# An antibody Fv against a bacterial head-tail adaptor protein

The starting design is an antibody Fv that lies across the strands of its target, a bacterial head-tail adaptor protein, and holds an adjoining loop.

Target: MPAFSGALDLLFADPNLAQEAWHRDSEGQFTRIRIIMRRNDDVTTFGAARLVSETLRFDVRVSELPAPRPDEQILLGEETFLIQGEPIRDRERLIWTIEAAPA

Starting design: VH: QVQLQESGPGLVKPSQTLSLSCTVSGGSISSGGNYWSWIRQYPGKGLEWIGYIFNSGRTKYNPSLKSRITISQHTSENQFSLKLNSVTVADTAVYYCARREYPPRPEDYREIWGQGTMVTVSS VL: QSVLTQPPSASGSPGQSVTISCTGTSSDVGEILFFSWYQHHPGKAPKLIISENRYRPSGVPDRFSGSKSGNTASLTVSGLQAEDEAEYYCSSESPSQPYVFGGGTKLTVL

Structure prediction before any mutation:
């Protein structure tokens, strides 16, 4: 197997696991990122469709997004979300876990 | 509340440098989260973004003008400025300064524009 | 010539609705992420009325609404009032293009 970073890159390249989004920093710069959604049992879900008001919890590679900060924007489809609280980096410094609420 | 006022010469000769200042009142140019912008409106035409300066001193310029633009902050005078080098008649426009507050929520956007100042480039 | 295309004029009667379109092509502006709308009365500075596609800044009446589909934005002004007579400009923001403005639409209230 490749090193952990190589295996991680394969996961984020998988279109069944990861999806495209945009991060916008506080100076208006956009970065295209790939995110892997985490399940969030605290979020109410109605049927097969999710409400726009759902809080997202997702992973993104540190290599794609070195310094995400609270209140920066995540664009997913036509919807805008705001990063809540400090992003959490894993012990290997390979992944950010981010929570974001609808704008 | 915060107000912006453009100042500078109304007439500039071709090949000279156009220098404009924007004076901020009712607030501080050092406030975080603000974009300090220059925009111009051609006679009888639409608007063109020139560039902005963020509180960190970082700038972003319109690519079509980038080689001729300098935008600077002057914190002690509570002003920011535009220098546009090597002007031609095509640079004749009303010049606006603006502040864009970039809050977390899109509905909390605040944008304040100056009243604009006419600049004519002519011999 | 603006890379964002707006109709040069629009009109409606008091109490009716008018929709103004704004379209960029992918070759000219790339993928547009945000549209904004400005209202401009003669002799005044432009006023931001729609931010980030659909949000109304504080103090903007709820009869103004915005939407986006791909590289096309729509501004709808419902319940037209005489004071709505103005020029309306769209602007766009994309990763490949800094802020771009449309050519403007003169809205006449009949």
């Amino acid at each position: 197997m490749p090193a952990f970073s190589g295996a991680l890159d394969l996961l984020f390249a998988d279109p069944n696991l990861a999806q495209e989004a945009w991060h916008r920093d506080s100076e208006g710069q956009f970065t295209r990122i790939r995110i892997i959604m985490r399940r969030n049992d605290d979020v109410t879900t109605f049927g097969a469709a999710r409400l726009v008001s759902e809080t997202l919890r997702f992973d993104v590679r540190v290599s794609e997004l070195p310094a995400p900060r609270p209140d920066e924007q995540i664009l997913l489809g036509e919807e805008t979300f705001l990063i809540q609280g400090e992003p959490i980096r894993d012990r290997e410094r390979l992944i950010w876990t981010i929570e974001a609420a609808p704008a | 509340q915060v107000q912006l006022q453009e100042s500078g010469p109304g007439l500039v000769k071709p090949s000279q440098t156009l220098s404009l200042s924007c004076t901020v009142s009712g607030g501080s140019i050092s406030s975080g989260g603000n974009y300090w912008s220059w925009i111009r409106q051609y006679p009888g035409k639409g608007l063109e973004w020139i560039g902005y300066i963020f509180n960190s001193g970082r700038t972003k310029y319109n690519p079509s003008l980038k080689s001729r633009i300098t935008i600077s902050q002057h914190t002690s005078e509570n002003q920011f400025s535009l220098k546009l080098n090597s002007v031609t008649v095509a640079d004749t426009a009303v010049y606006y300064c603006a502040r864009r507050e970039y809050p977390p929520r899109p509905e909390d956007y605040r944008e304040i524009w100056g009243q604009g100042t006419m600049v004519t480039v002519s011999s | 010539q603006s890379v964002l295309t707006q109709p040069p004029s629009a009109s409606g009667s008091p109490g009716q609705s008018v929709t103004i379109s704004c379209t960029g092509t992918s070759s000219d502006v790339g993928e547009i992420l945000f549209f904004s709308w400005y209202q401009h009365h003669p002799g005044k500075a432009p006023k931001l009325i729609i931010s980030e596609n659909r949000y109304r800044p504080s103090g903007v009446p709820d009869r103004f609404s915005g939407s986006k589909s791909g590289n096309t934005a729509s501004l709808t002004v419902s319940g037209l009032q005489a004071e709505d007579e103005a020029e309306y400009y769209c602007s766009s923001e994309s990763p490949s293009q800094p802020y771009v403005f449309g050519g403007g639409t003169k809205l006449t209230v009949l």

Numbering is sequential along each chain, and binder residues are marked VH or VL. VH Tyr52, Phe54, Ser56 and Arg58 gather around target Glu27 in that loop. VL Leu33, Phe34 and Pro95 cover a hydrophobic patch made of target Trp22, Phe30 and Leu75. VL Glu52 and Glu93 form salt bridges with target Arg24, while VL Arg54 and Lys68 pair with target Glu79 and Glu78, respectively. All structures and binding effects here are computed, with nothing measured.

Each trial modifies the reference, meaning the best design so far.

## The strand face around target Arg24

Trial 1 combines VH Tyr109→Asp, VL Glu31→Gln and VL Arg54→Tyr. The tyrosine grazes target Arg24, the glutamate grazes target Trp22 and Arg32, and the arginine pairs with target Glu79. Predicted affinity after these substitutions is greatly reduced. No reliable pose emerges, though losing a salt bridge to this acidic target is a plausible contributor.

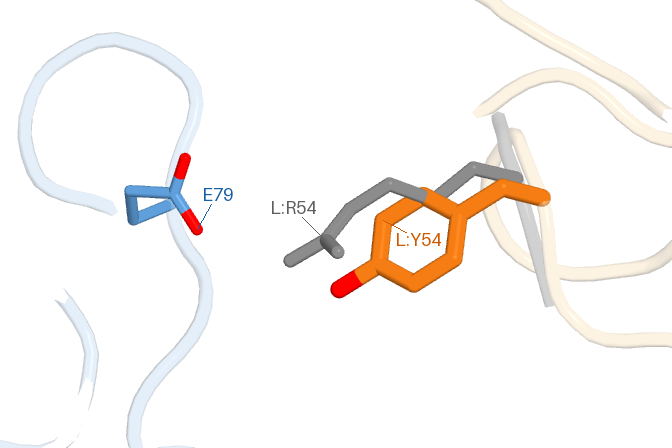
VL Arg54→Tyr is overlaid on the reference pose beside target Glu79, with the old side chain gray, the new one orange and the target blue. Only one of the repeated predictions is pictured each time, with dashes for its possible hydrogen bonds; only those that persist from model to model count as bonds in the text.

Trial 2 makes VL Glu31→Gln, Leu33→Pro and Phe34→Gly. The glutamate is peripheral, whereas the other two cover the hydrophobic patch, the phenylalanine also meeting target Arg24. The prediction classes this mutant as strongly affinity-reducing. It cannot be placed with confidence; I suspect that removing both hydrophobic side chains leaves too little to cover the patch.

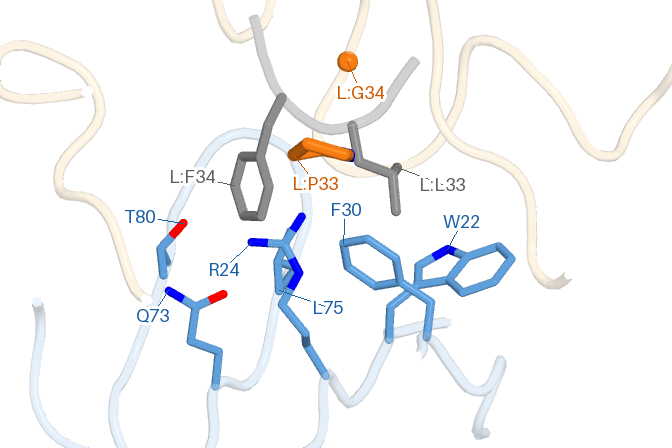
VL Leu33→Pro and Phe34→Gly are shown with target residues including Trp22, Arg24, Phe30 and Leu75.

Trial 3 brings VH Tyr102→Arg, VH Glu107→Arg and VL Phe34→Leu. The tyrosine hydrogen-bonds to target Arg24 and rests against target Ser26, the glutamate has no stable partner, and the phenylalanine lies on target Arg24, Phe30 and Leu75. With these applied, modelled binding should strengthen, and this becomes the reference.

VL Leu34 keeps the same partners, VH Arg102 has no lasting contact, and VH Arg107 brushes target Ala103. Target Gln73 gains hydrogen bonds from VH Tyr109 and the VH Pro104 backbone, although VH Tyr52 loses its bond to the target Glu27 backbone. Extra positive charge may help, but no single substitution can take the credit.

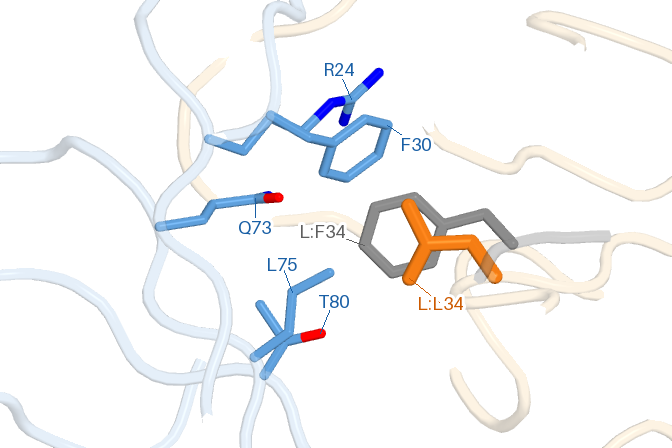
VL Phe34→Leu is shown among target Arg24, Phe30, Gln73, Leu75 and Thr80.

Trial 4 tries VH Phe54→Ala, VL Leu33→Pro and VL Tyr55→Phe. The old residues lie, in order, against target Glu27, the hydrophobic patch, and target Thr80 and Ala103. As I read the prediction, this is a non-event for binding, so the reference stands. VH Ala54 still meets target Glu27, VL Pro33 leaves the patch, and VL Phe55 keeps target Ala103 but loses the tyrosine's hydrogen bond to the target Thr80 backbone. The lost contacts seem dispensable in this combination.

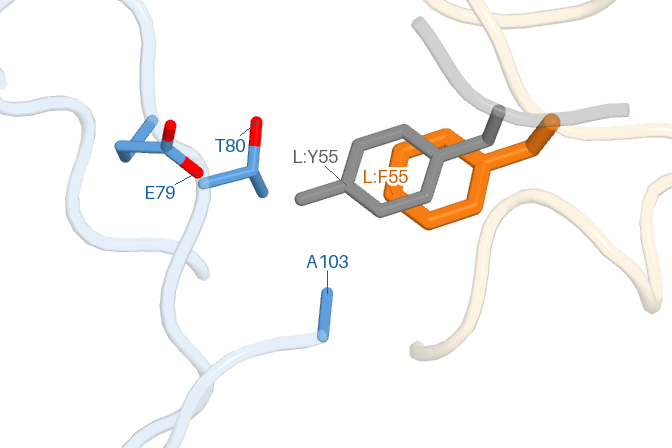
VL Tyr55→Phe is shown near target Glu79, Thr80 and Ala103.

## CDR-H3 and the acidic edge

Trial 5 is VH Tyr109→Arg alone, replacing a side chain that hydrogen-bonds to target Arg24 and Gln73. Computed affinity for the target is improved, and the substitution is carried forward. The arginine finds no stable partner, so the contacts do not explain the gain. Longer-range attraction to the acidic target is one possibility.

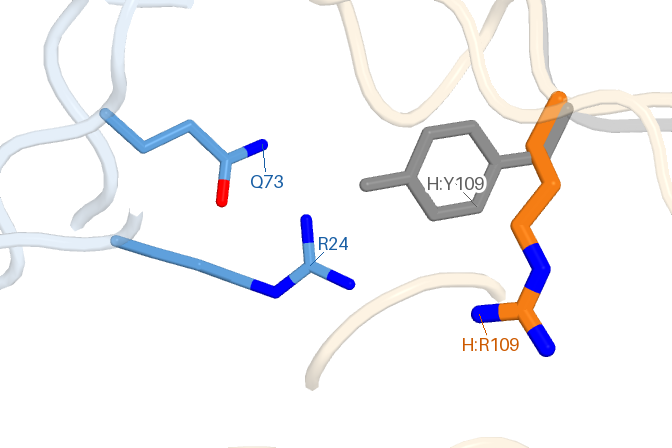
VH Tyr109→Arg is shown with target Arg24 and Gln73.

Trial 6 makes VH Pro106→Leu, where the proline rests on target Thr80 and Ala103. This mutant is predicted to be affinity-reducing. Leucine keeps both partners, but VH Pro104 loses its packing against target Asp71 and Leu82 and its backbone hydrogen bond to target Gln73. The rigid proline probably shapes the loop so that its neighbour can reach the target.

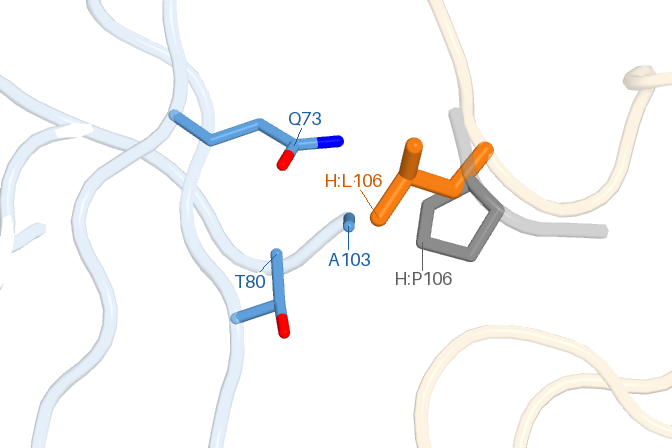
VH Pro106→Leu is shown beside target Gln73, Thr80 and Ala103.

Trial 7 combines VH Glu101→Ser, VL Leu33→Ile and VL Arg54→Lys. The glutamate has no persistent contact, the leucine sits on the hydrophobic patch, and the arginine pairs with target Glu79. Binding is expected to strengthen, and this becomes the reference.

VL Lys54 preserves the salt bridge, and VH Arg58 gains a hydrogen bond to target Gln29. Against that, VL Ile33 comes off the patch, VL Leu34 loses target Leu75, and VH Arg109 approaches the like-charged target Arg24. Removing a negative charge may outweigh these costs, though that change is not isolated.

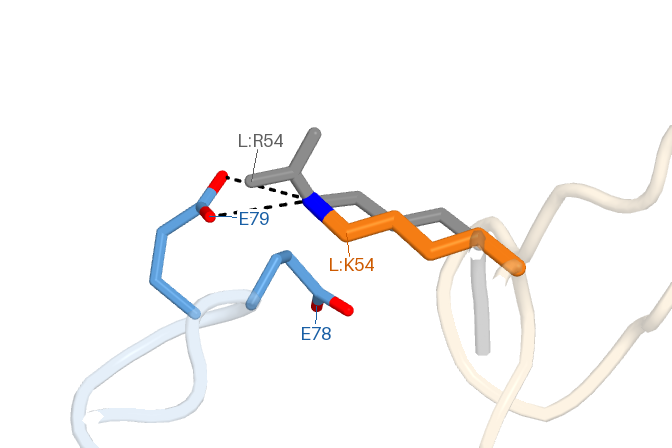
VL Arg54→Lys is shown with target Glu78 and Glu79.

## The target's Glu27 loop and the neighbouring patch

Trial 8 makes VH Phe54→Glu, Arg58→Thr and Arg102→Tyr. VH Phe54 lies against target Glu27, VH Arg58 forms a salt bridge with it and hydrogen-bonds to its backbone and to target Gln29, and VH Arg102 is near target Arg24. I read this as a large predicted loss for binding. The Fv sits differently, with VH Glu54 and Thr58 disengaged and VH Tyr102 hydrogen-bonded to target Arg32. Removing a positive partner while adding an acid probably drives the loop away.

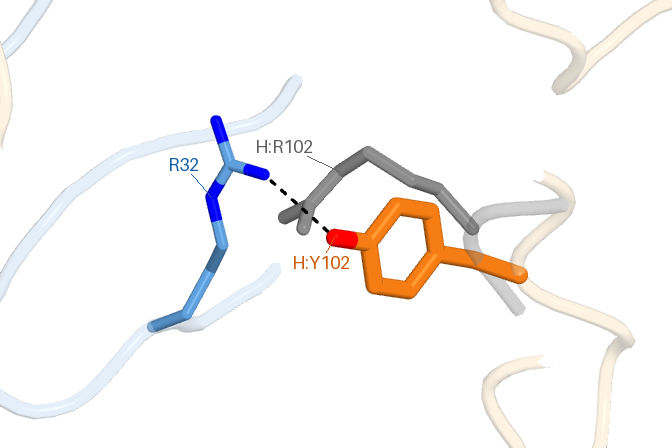
VH Arg102→Tyr is shown by target Arg32, with the old binder overlaid on the new pose.

Trial 9 tries VH Tyr52→Lys, VH Arg102→Ser and VL Pro95→Ile. The tyrosine skims target Glu27, the arginine neighbours target Arg24, and the proline lies on target Trp22 and Phe30. Predicted affinity afterwards is sharply reduced. The lysine and isoleucine retain those contacts and the serine grazes target Ser26, but VH Tyr35 lets go of target Glu27 and VH Arg58 loses its bond to target Gln29. A looser hold on the loop may outweigh gains elsewhere, including a salt bridge from VL Glu31 to target Arg32.

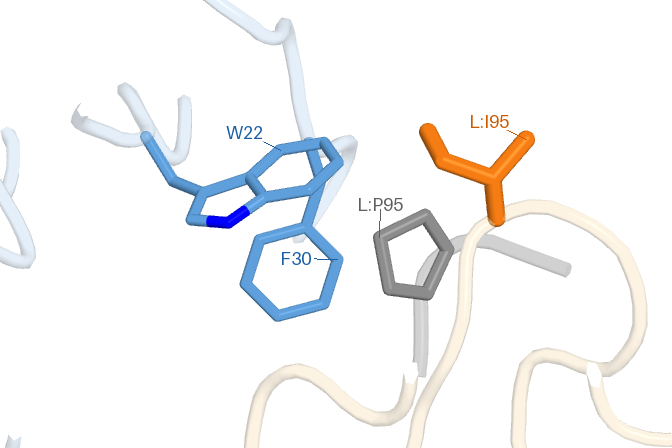
VL Pro95→Ile is shown against target Trp22 and Phe30.

Trial 10 brings VH Tyr35→Ser, VL Lys54→Glu and VL Glu93→Arg. The tyrosine rests on target Glu27 and hydrogen-bonds to its backbone, while the lysine and glutamate pair with target Glu79 and Arg24. The computed classification is strongly affinity-reducing. There is no dependable pose to inspect, but both charge reversals would be likely to turn attraction into repulsion.

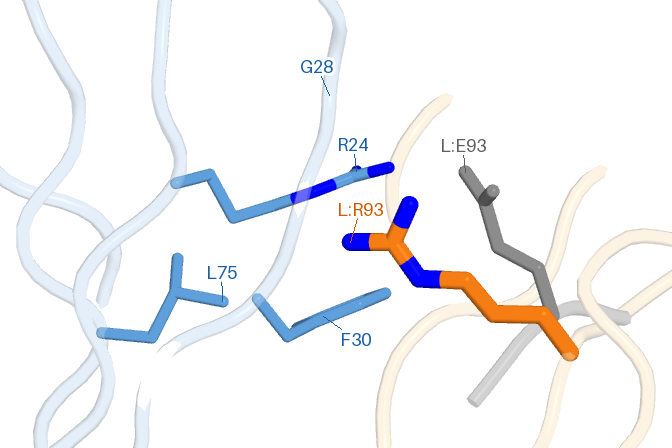
VL Glu93→Arg is overlaid on the reference pose with target Arg24, Gly28, Phe30 and Leu75.

Trial 11 combines VH Tyr35→Asp, VH Arg105→Tyr and VL Gly30→Pro. The tyrosine holds target Glu27, the arginine just reaches target Leu82 and Ala103, and the glycine skims target Glu20 and Trp22. With these applied, modelled binding should weaken. VH Tyr105 hydrogen-bonds to target Asp71 and lies against target Leu82, but VH Asp35 and VL Pro30 make no lasting contact. Trading an aromatic ring for an acid beside target Glu27 probably costs more than the new contacts return.

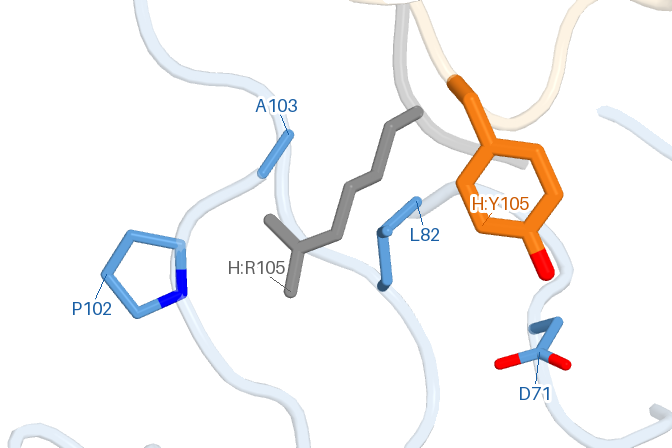
VH Arg105→Tyr is shown with target Asp71, Leu82, Pro102 and Ala103.

Trial 12 isolates VH Ser56→Asn, at a serine that hydrogen-bonds to target Glu27. To my eye, the prediction is a loss for binding. Asparagine only brushes that glutamate, and VH Arg58 and Lys60 lose their hydrogen bonds to target Gln29. The longer amide apparently cannot reproduce the geometry of the small hydroxyl.

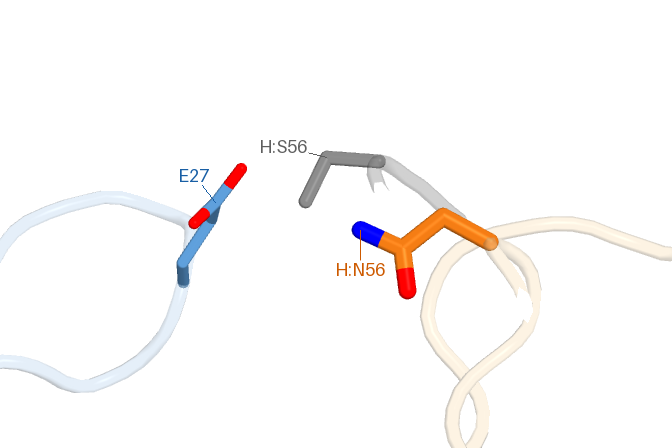
VH Ser56→Asn is shown beside target Glu27.

Trial 13 makes VH Arg58→Lys, VL Leu34→Ile and VL Glu52→Val. The old residues engage target Glu27 and Gln29, target Arg24 and Phe30, and target Arg24 and Gln73, respectively. Predicted affinity is essentially unchanged, and the reference stays. VH Lys58 keeps the salt bridge, VL Ile34 keeps target Phe30, and VL Val52 merely grazes target Thr80. Several hydrogen bonds and a salt bridge to target Arg24 disappear, while VH Arg102 meets target Gly28. The retained charge pair may help, but the contacts do not fully explain such tolerance.

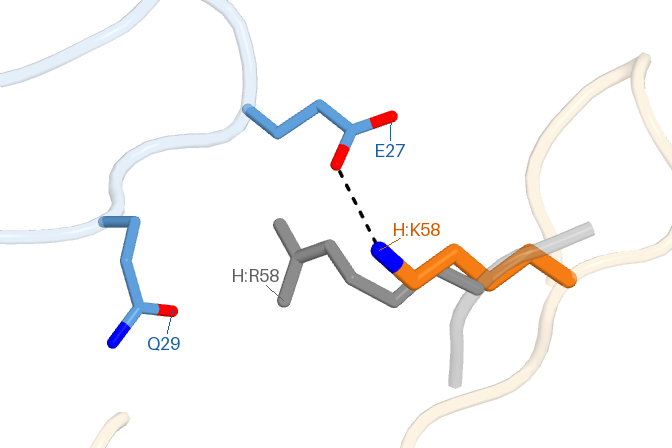
VH Arg58→Lys is shown with target Glu27 and Gln29.

Trial 14 tries VH Phe54→Ile, VH Pro103→Ala and VL Ile32→Leu. The phenylalanine meets target Glu27, the proline has no stable contact, and the isoleucine covers target Trp22, Phe30 and Leu75. This mutant is predicted to be strongly affinity-reducing. The pose shifts and VL Leu32 leaves the patch. VH Ile54 still meets target Glu27, but VH Ser56 loses its bond there. Altered branching at the patch or a more flexible CDR-H3 could be responsible.

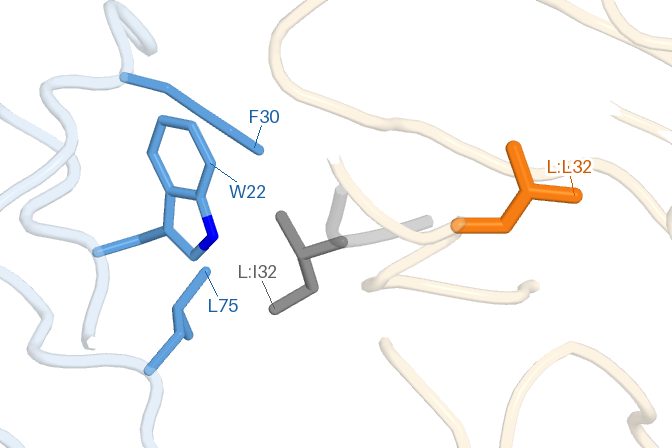
VL Ile32→Leu is shown with target Trp22, Phe30 and Leu75.

Trial 15 brings VH Phe54→Gly, VH Arg105→Pro and VL Leu34→Ile. The phenylalanine rests on target Glu27, the arginine skims target Leu82 and Ala103, and the leucine meets target Arg24 and Phe30. Binding is expected to weaken greatly. In a shifted pose, VL Ile34 keeps its partners and adds target Leu75, while the glycine and proline only brush target Glu27 and Asp71. VH Arg58 loses its salt bridge, perhaps because glycine and proline reshape the VH loops.

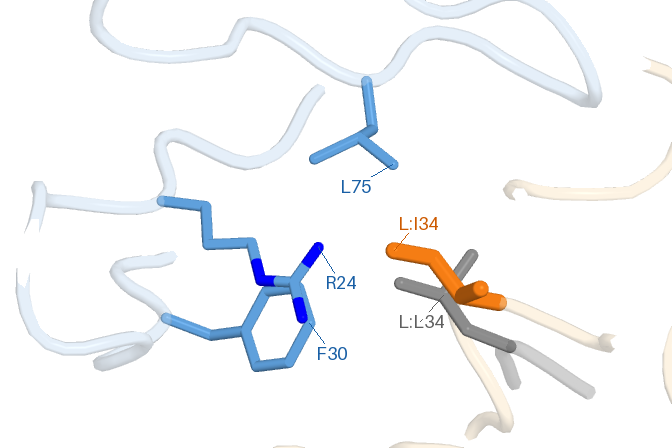
VL Leu34→Ile is shown among target Arg24, Phe30 and Leu75.

Trial 16 is VH Ser56→Pro, again replacing the hydroxyl bonded to target Glu27. I read the computed result as a loss for binding. Proline makes no stable contact, VH Tyr35 stops packing against target Glu27, and VH Arg58 releases target Gln29. New contacts at VH Pro106 and VL Glu31 apparently cannot make up for this. As with asparagine, the likely cause is the missing hydroxyl.

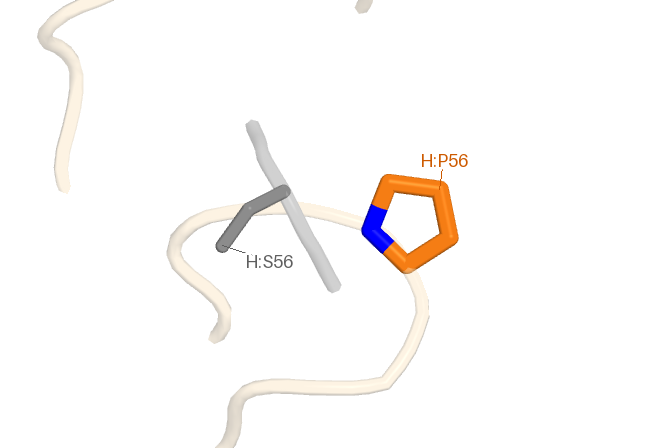
VH Ser56→Pro is shown with the old binder overlaid on the new pose.

## The whole interface

The best design is that of trial 7, carrying VH Glu101→Ser, Tyr102→Arg, Glu107→Arg and Tyr109→Arg with VL Leu33→Ile, Phe34→Leu and Arg54→Lys. Its predicted binding is far better than the start's, with moderate confidence in the interface.

Final design: VH: QVQLQESGPGLVKPSQTLSLSCTVSGGSISSGGNYWSWIRQYPGKGLEWIGYIFNSGRTKYNPSLKSRITISQHTSENQFSLKLNSVTVADTAVYYCARRSRPPRPRDRREIWGQGTMVTVSS VL: QSVLTQPPSASGSPGQSVTISCTGTSSDVGEIILFSWYQHHPGKAPKLIISENKYRPSGVPDRFSGSKSGNTASLTVSGLQAEDEAEYYCSSESPSQPYVFGGGTKLTVL

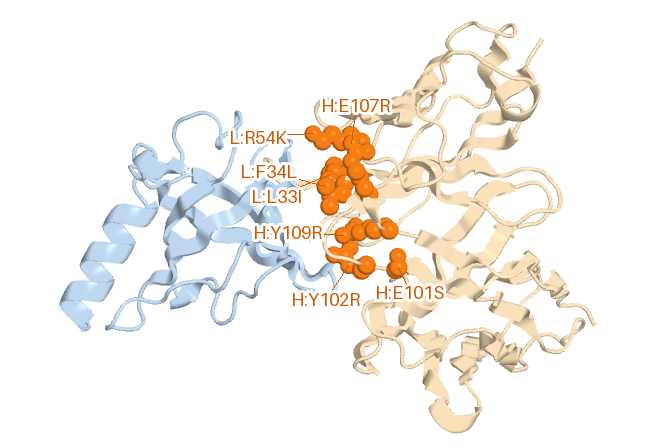
The final complex is shown with the target pale blue, the binder pale orange and the side chains that differ from the start as orange spheres.

Around target Glu27 and Gln29, the predictions favor a tyrosine at VH 35, a small hydroxyl at VH 56 and a positive side chain at VH 58. On the hydrophobic patch they favor compact nonpolar residues: VL Ile32, Leu34 and Pro95. They also favor complementary charges, with VL Glu93 facing target Arg24 and basic residues at VL 54 and 68 facing target Glu79 and Glu78. CDR-H3 does better with more positive charge, including VH Arg109, and with VH Pro106 supporting the contacts of VH Pro104.

The predictions argue against acids beside target Glu27, reversed salt bridges and replacing VH Ser56 or Pro106. Those two positions and VH 109 have the firmest evidence; the rest is inferred from contacts and combined substitutions.